# Antibody variants against the archaeal DNA-binding protein MK1619

Target, MK1619: MTDPELERIRRKKIMELQRKLEESQEKKVEEEREKKALEEAQRRAMLRRILTPEARERLARVRLARPQLAQAVENYLLQLAQTGQLKEKIDEDQLKRILKQVSDATRKEYRIRFKRK

Starting antibody Fv: VH: EVQLVESGGGLVQPGGSLRLSCAASGFAFFLHEMNWVRQAPGKGLEWVGEINPTLLGGTTHYAESVKGRFTISRDDSKNSLYLQMNSLKTEDTAVYYCARLNILAAPYNGDDGKGDPWGQGTTVTVSS VL: DIVMTQTPLSLSVTPGQPASISCKSSQSLDQGSEFIDLNWVLQKPGQSPQRLIYEVSKRFSGVPDRFSGSGSGTDFTLKISRVEAEDVGVYYCMQMEGLPTFGQGTKLEIK

The site is a largely helical surface of MK1619. The starting heavy chain covers target Y76, Q79, L80, T83, V102 and A105 and reaches Q85, K87 and Q94. The light chain meets basic target residues, including K96, R97 and K100.

Numbering is sequential along each chain, not by an antibody scheme. All structures and outcomes here are computed predictions, and none has been checked by experiment. Each design is made from the running best, initially the starting Fv.

## Design 1: heavy-chain N52V and L104M

Problem: Heavy-chain N52 in CDR-H2 touches target A105, and L104 in CDR-H3 lies against target Y76. How do valine and methionine compare?

Solution: The design scores far below the start, which remains the running best. No reliable pose emerges, so contacts cannot show which mutation is responsible.

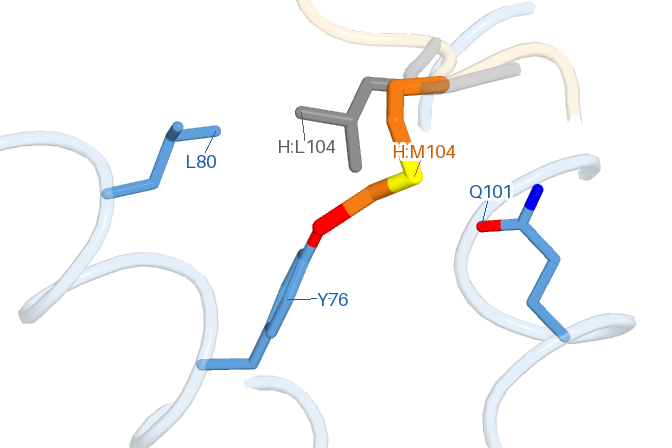
Heavy-chain L104M near target Y76, L80 and Q101, with the old side chain gray, the new one orange and target residues blue. Dashes in these pictures mark polar contacts in a single prediction; the text goes by what most predictions agree on, which may be fewer bonds.

## Design 2: heavy-chain Y108L and light-chain Q27E

Problem: Heavy-chain Y108 in CDR-H3 rests on target Q85, while light-chain Q27 in CDR-L1 grazes target F114. What follows from leucine and glutamate here?

Solution: The design is predicted to bind more tightly, and both mutations carry forward. In a shifted pose, L108 reaches target L80, Q85 and L86, while E27 has no stable contact. Heavy-chain N102 also gains a hydrogen bond to target Q101. Leucine plausibly suits the nonpolar patch, though its effect is not isolated.

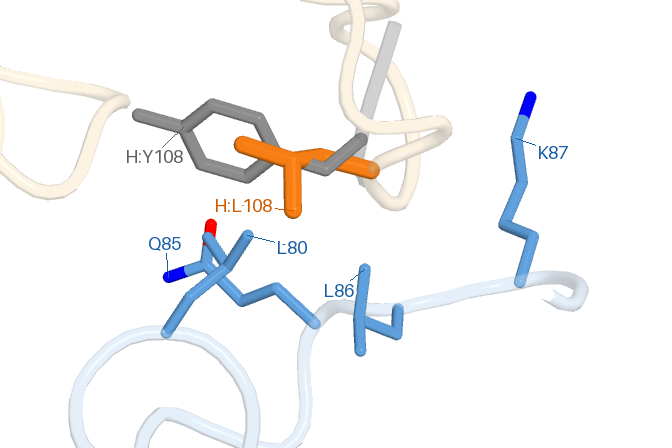
Heavy-chain Y108L beside target L80, Q85, L86 and K87.

## Design 3: heavy-chain E50F and N109E

Problem: Heavy-chain E50 in CDR-H2 brushes target Y110. N109 in CDR-H3 touches target Q85 and K87, sharing a backbone hydrogen bond with Q85. How do phenylalanine and glutamate fare?

Solution: They score far below the running best and are dropped. The antibody cannot be placed reliably, leaving the cause open.

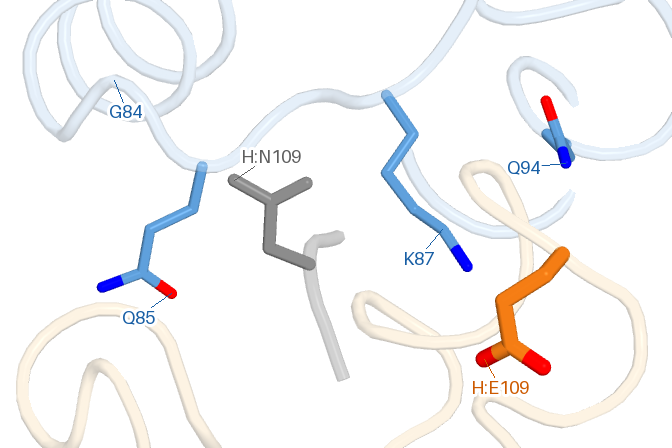
Heavy-chain N109E, laid onto the earlier pose, near target G84, Q85, K87 and Q94.

## Design 4: heavy-chain A106Y and light-chain D30G

Problem: Heavy-chain A106 in CDR-H3 just reaches target L86, and light-chain D30 in CDR-L1 has no consistent target partner. What do tyrosine and glycine do?

Solution: Predicted binding is about the same, so the running best stays. Y106 only skims target Q94, and G30 remains unengaged. The ring appears to find no pocket, and some contacts elsewhere, including heavy-chain N102's hydrogen bond, disappear without a clear net cost.

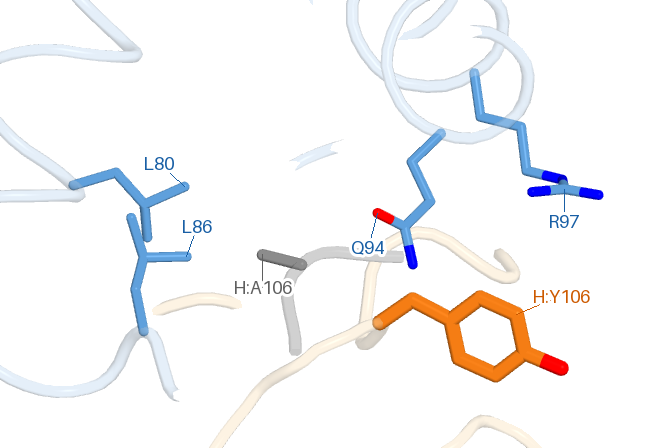
Heavy-chain A106Y with target L80, L86, Q94 and R97.

## Design 5: heavy-chain N52G and light-chain L99Y

Problem: Heavy-chain N52 touches target A105, and light-chain L99 in CDR-L3 leans on target Y110. What happens with glycine and tyrosine?

Solution: The design is predicted to bind much more weakly and is set aside. Glycine might loosen CDR-H2, or tyrosine might crowd its neighbors, but there is no dependable pose to check.

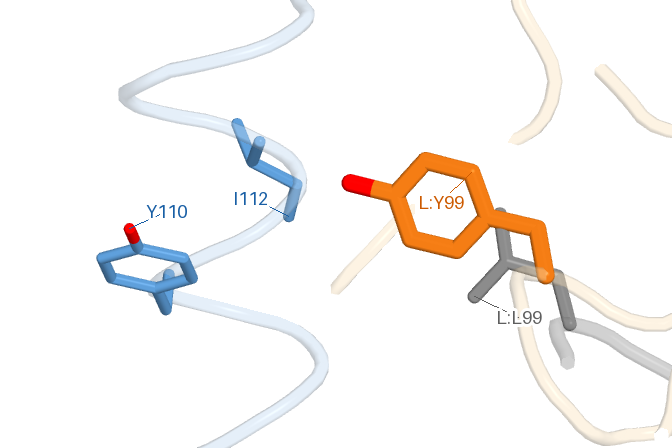
Light-chain L99Y near target Y110 and I112.

## Design 6: heavy-chain F30S and P107I

Problem: Heavy-chain F30 in CDR-H1 contacts target T83. P107 in CDR-H3 touches target L86 and E88 and pairs its backbone with that of target K87. How do serine and isoleucine compare?

Solution: This pair scores above the running best and replaces it. S30 loses steady contact, and the pose shifts. I107 lies against target Q94 and R97, its backbone hydrogen-bonding to Q94. Heavy-chain A28 takes over at target T83, and L108 reaches target I90. Removing proline's backbone constraint may let the loop settle against the helix.

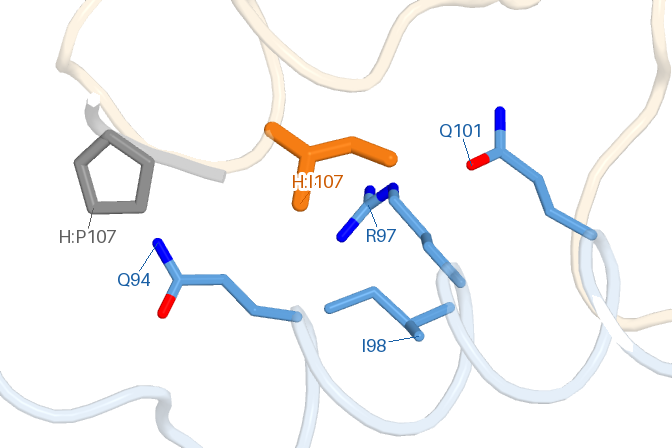
Heavy-chain P107I, with the old binder laid onto the new pose, near target Q94, R97, I98 and Q101.

## Design 7: light-chain F35H and E55G

Problem: Light-chain F35 in CDR-L1 lies along target K96, R97 and K100, and E55 in CDR-L2 forms a salt bridge with R97. What do histidine and glycine do?

Solution: Predicted binding is far weaker, and neither is kept. The pose moves, with H35 hydrogen-bonding to target D91 and touching D93 and Q94, while G55 has no lasting contact. The new polar bonds probably cannot replace the salt bridge and aromatic packing at R97.

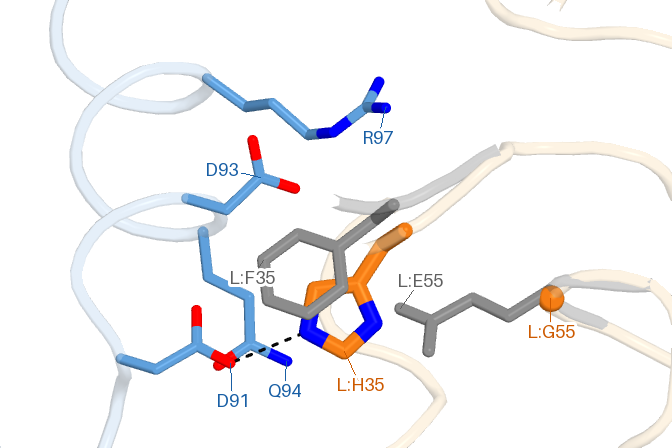
Light-chain F35H and E55G, with the old binder laid onto the new pose, near target D91, D93, Q94 and R97.

## Design 8: heavy-chain E50W and N102L

Problem: Heavy-chain E50 grazes target Y110, and N102 in CDR-H3 now only brushes target Q101. How do tryptophan and leucine fare?

Solution: The design scores far below the running best and is discarded. L102 settles against Q101, but W50 finds no steady target partner. Heavy-chain I107 loses its hydrogen bond to target Q94, and L108 leaves target L86. Either mutation could be disturbing CDR-H3, although design 3 also fits the idea that rings are too bulky at position 50.

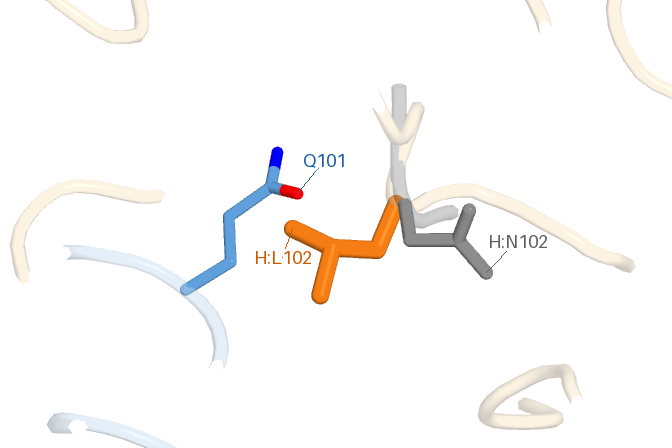
Heavy-chain N102L beside target Q101.

## Design 9: heavy-chain L31D and light-chain L99F

Problem: Heavy-chain L31 in CDR-H1 sits among target Y76, Q79 and L80, its backbone hydrogen-bonded to Y76. Light-chain L99 contacts target Y110. What follows from aspartate and phenylalanine?

Solution: Much weaker binding is predicted, and the running best stands. No trustworthy pose is found. Burying a charge beside Y76 and L80 is likely costly, but a ring at light-chain position 99 may also hurt, as it may in design 5.

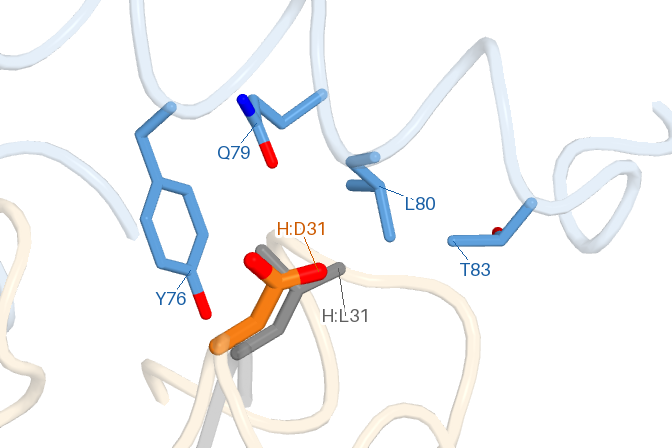
Heavy-chain L31D, laid onto the earlier pose, near target Y76, Q79, L80 and T83.

## Design 10: light-chain F35Y and K58E

Problem: Light-chain F35 touches target K96, R97 and K100, while K58 in CDR-L2 puts a positive charge near R97. What happens with tyrosine and glutamate?

Solution: The design scores about level with the running best and is not adopted. Y35 stays against K96 and R97 and adds a hydrogen bond to target D93. E58 forms no stable contact, which may explain why removing the like charge brings no evident benefit.

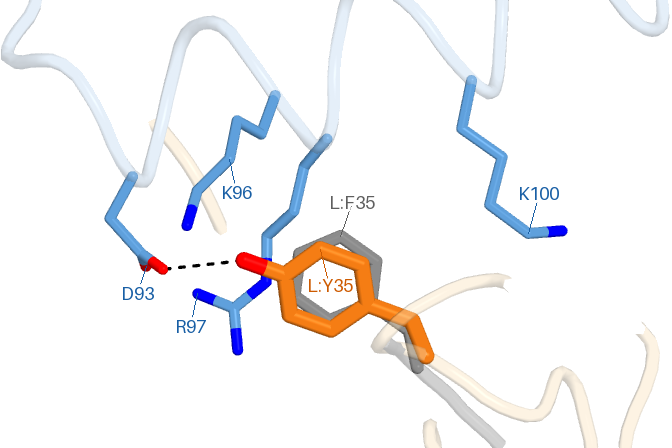
Light-chain F35Y with target D93, K96, R97 and K100.

## Design 11: heavy-chain S30F and light-chain E97H

Problem: Heavy-chain S30 has no regular target contact. Light-chain E97 in CDR-L3 holds target R113 through a salt bridge and a backbone hydrogen bond. How do phenylalanine and histidine compare?

Solution: The design is predicted to bind more tightly and becomes the running best. The restored F30 covers target Q79 and T83, while H97 gives up R113 and only grazes target R111. The ring's packing is the more visible explanation, but the two mutations are not tested separately.

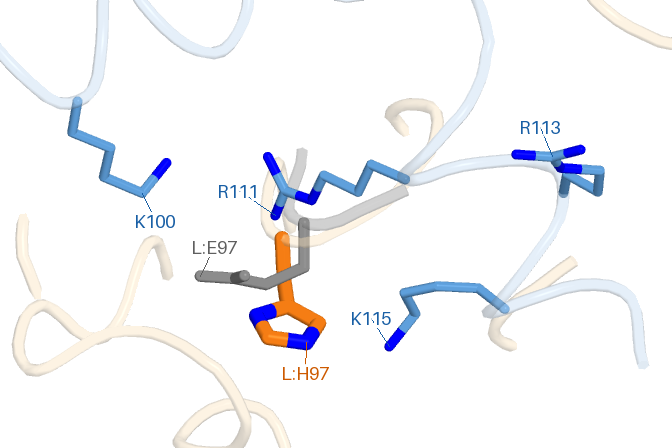
Light-chain E97H near target K100, R111, R113 and K115.

## Design 12: heavy-chain I107P and light-chain H97Q

Problem: Heavy-chain I107 contacts target Q94 and R97, and light-chain H97 skims target R111. What do proline and glutamine do?

Solution: They score far below the running best, which is retained. In a shifted pose, P107 returns to target L86, K87 and E88, and heavy-chain F30 loses target Q79. Q97 just reaches target K100. Together with design 6, this suggests that isoleucine against the helix serves better than proline against the loop.

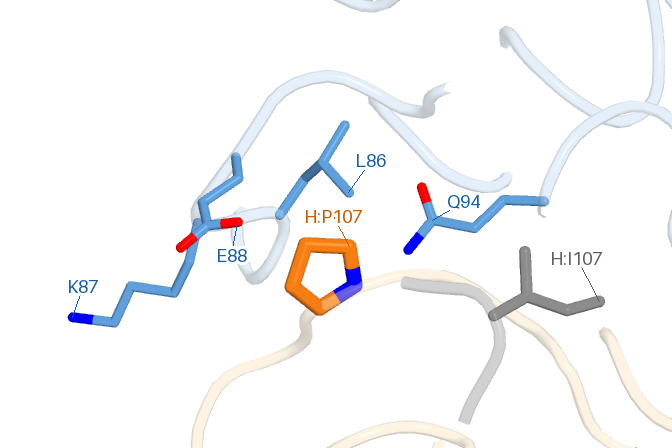
Heavy-chain I107P, with the old binder laid onto the new pose, near target L86, K87, E88 and Q94.

## Design 13: heavy-chain N52S and L108F

Problem: Heavy-chain N52 touches target A105, and L108 nestles among target L80, L86 and I90. How do serine and phenylalanine fare?

Solution: The pair is predicted to bind far more weakly and is dropped. S52 keeps its contact, and F108 even adds target I98, although heavy-chain L104 loses target L80. The contacts do not readily explain so large a fall. The ring may crowd CDR-H3, or asparagine may help shape CDR-H2.

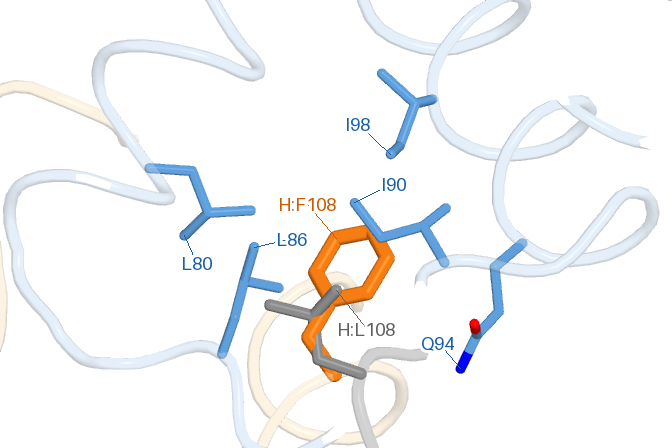
Heavy-chain L108F among target L80, L86, I90, Q94 and I98.

## Design 14: heavy-chain L56A and light-chain S33T

Problem: Heavy-chain L56 in CDR-H2 contacts target Y76, V102, A105 and T106, while light-chain S33 in CDR-L1 brushes target K100. What follows from alanine and threonine?

Solution: The design scores far below the running best and goes no further. Its pose is uncertain. Alanine probably leaves a hydrophobic gap, though threonine could contribute to the loss.

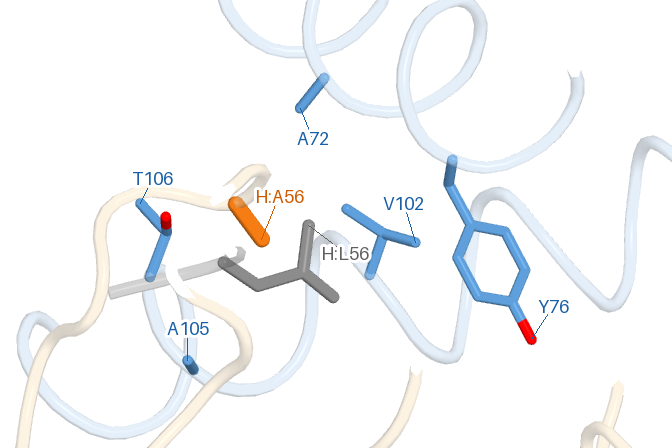
Heavy-chain L56A with target A72, Y76, V102, A105 and T106.

## Design 15: heavy-chain I107L and light-chain H97E

Problem: Heavy-chain I107 rests on target Q94 and R97, and light-chain H97 lightly touches target R111. What happens with leucine and glutamate?

Solution: Predicted binding is weaker, so the running best holds. L107 keeps the backbone hydrogen bond to Q94 and the R97 contact, but no longer packs against Q94. E97 grazes target K100 without regaining its earlier salt bridge. Isoleucine's branching may fit better, although losing histidine could matter here and in design 12.

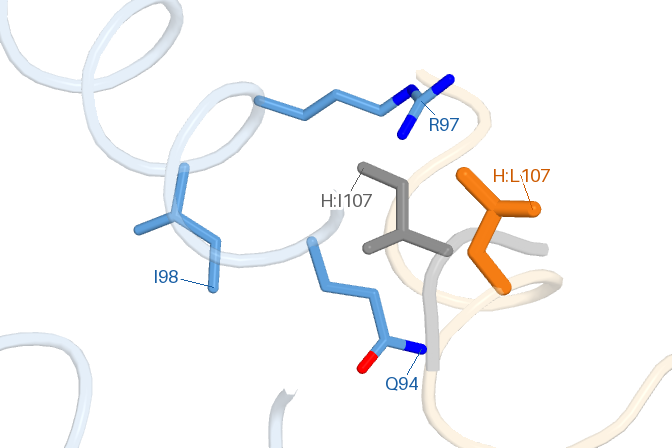
Heavy-chain I107L beside target Q94, R97 and I98.

## Design 16: heavy-chain L55D and light-chain F35Y

Problem: Heavy-chain L55 in CDR-H2 lies against target Y76 and Q79, and light-chain F35 against target K96 and R97. How do aspartate and tyrosine compare?

Solution: The design is predicted to bind much more weakly and is not kept. It has no well-defined pose. Since F35Y is tolerated in design 10, the likelier cause is aspartate's charge against Y76.

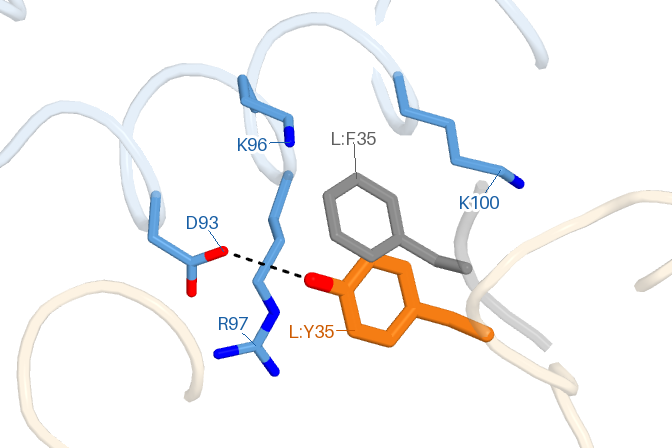
Light-chain F35Y near target D93, K96, R97 and K100.

## The overall best

Design 11 ranks highest: VH: EVQLVESGGGLVQPGGSLRLSCAASGFAFFLHEMNWVRQAPGKGLEWVGEINPTLLGGTTHYAESVKGRFTISRDDSKNSLYLQMNSLKTEDTAVYYCARLNILAAILNGDDGKGDPWGQGTTVTVSS VL: DIVMTQTPLSLSVTPGQPASISCKSSESLDQGSEFIDLNWVLQKPGQSPQRLIYEVSKRFSGVPDRFSGSGSGTDFTLKISRVEAEDVGVYYCMQMHGLPTFGQGTKLEIK

It carries heavy-chain P107I and Y108L and light-chain Q27E and E97H, with heavy-chain F30 as in the start. It scores far above the starting Fv, and its interface is predicted with moderate confidence.

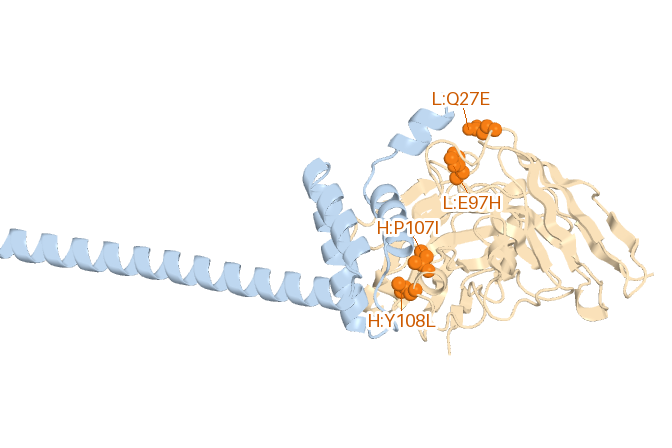
The final complex, with the target pale blue, the binder pale orange and side chains that differ from the start as orange spheres.

## What MK1619 wants from a binder

Because the mutations come in pairs, preferences at single positions are inferences. The predictions favor a nonpolar heavy-chain surface around target Y76 and L80, built from L31, L55, L56 and L104, with F30 covering target Q79 and T83. In CDR-H3 they favor isoleucine at 107, against target Q94 and R97, and leucine at 108, among target L80, L86 and I90.

On the light chain, they favor acidic E34 and E55 opposite target K96 and R97, with phenylalanine or tyrosine at 35 lying along those basic side chains. Histidine at light-chain 97 belongs to the best design, though its contacts do not show why it would help.

The predictions argue against aspartate at heavy-chain 31 or 55, shortening heavy-chain L56, replacing heavy-chain N52, and proline at heavy-chain 107. Aromatic rings at heavy-chain 50 or 108 or light-chain 99 also accompany weaker predicted binding, as does losing the salt bridge to target R97.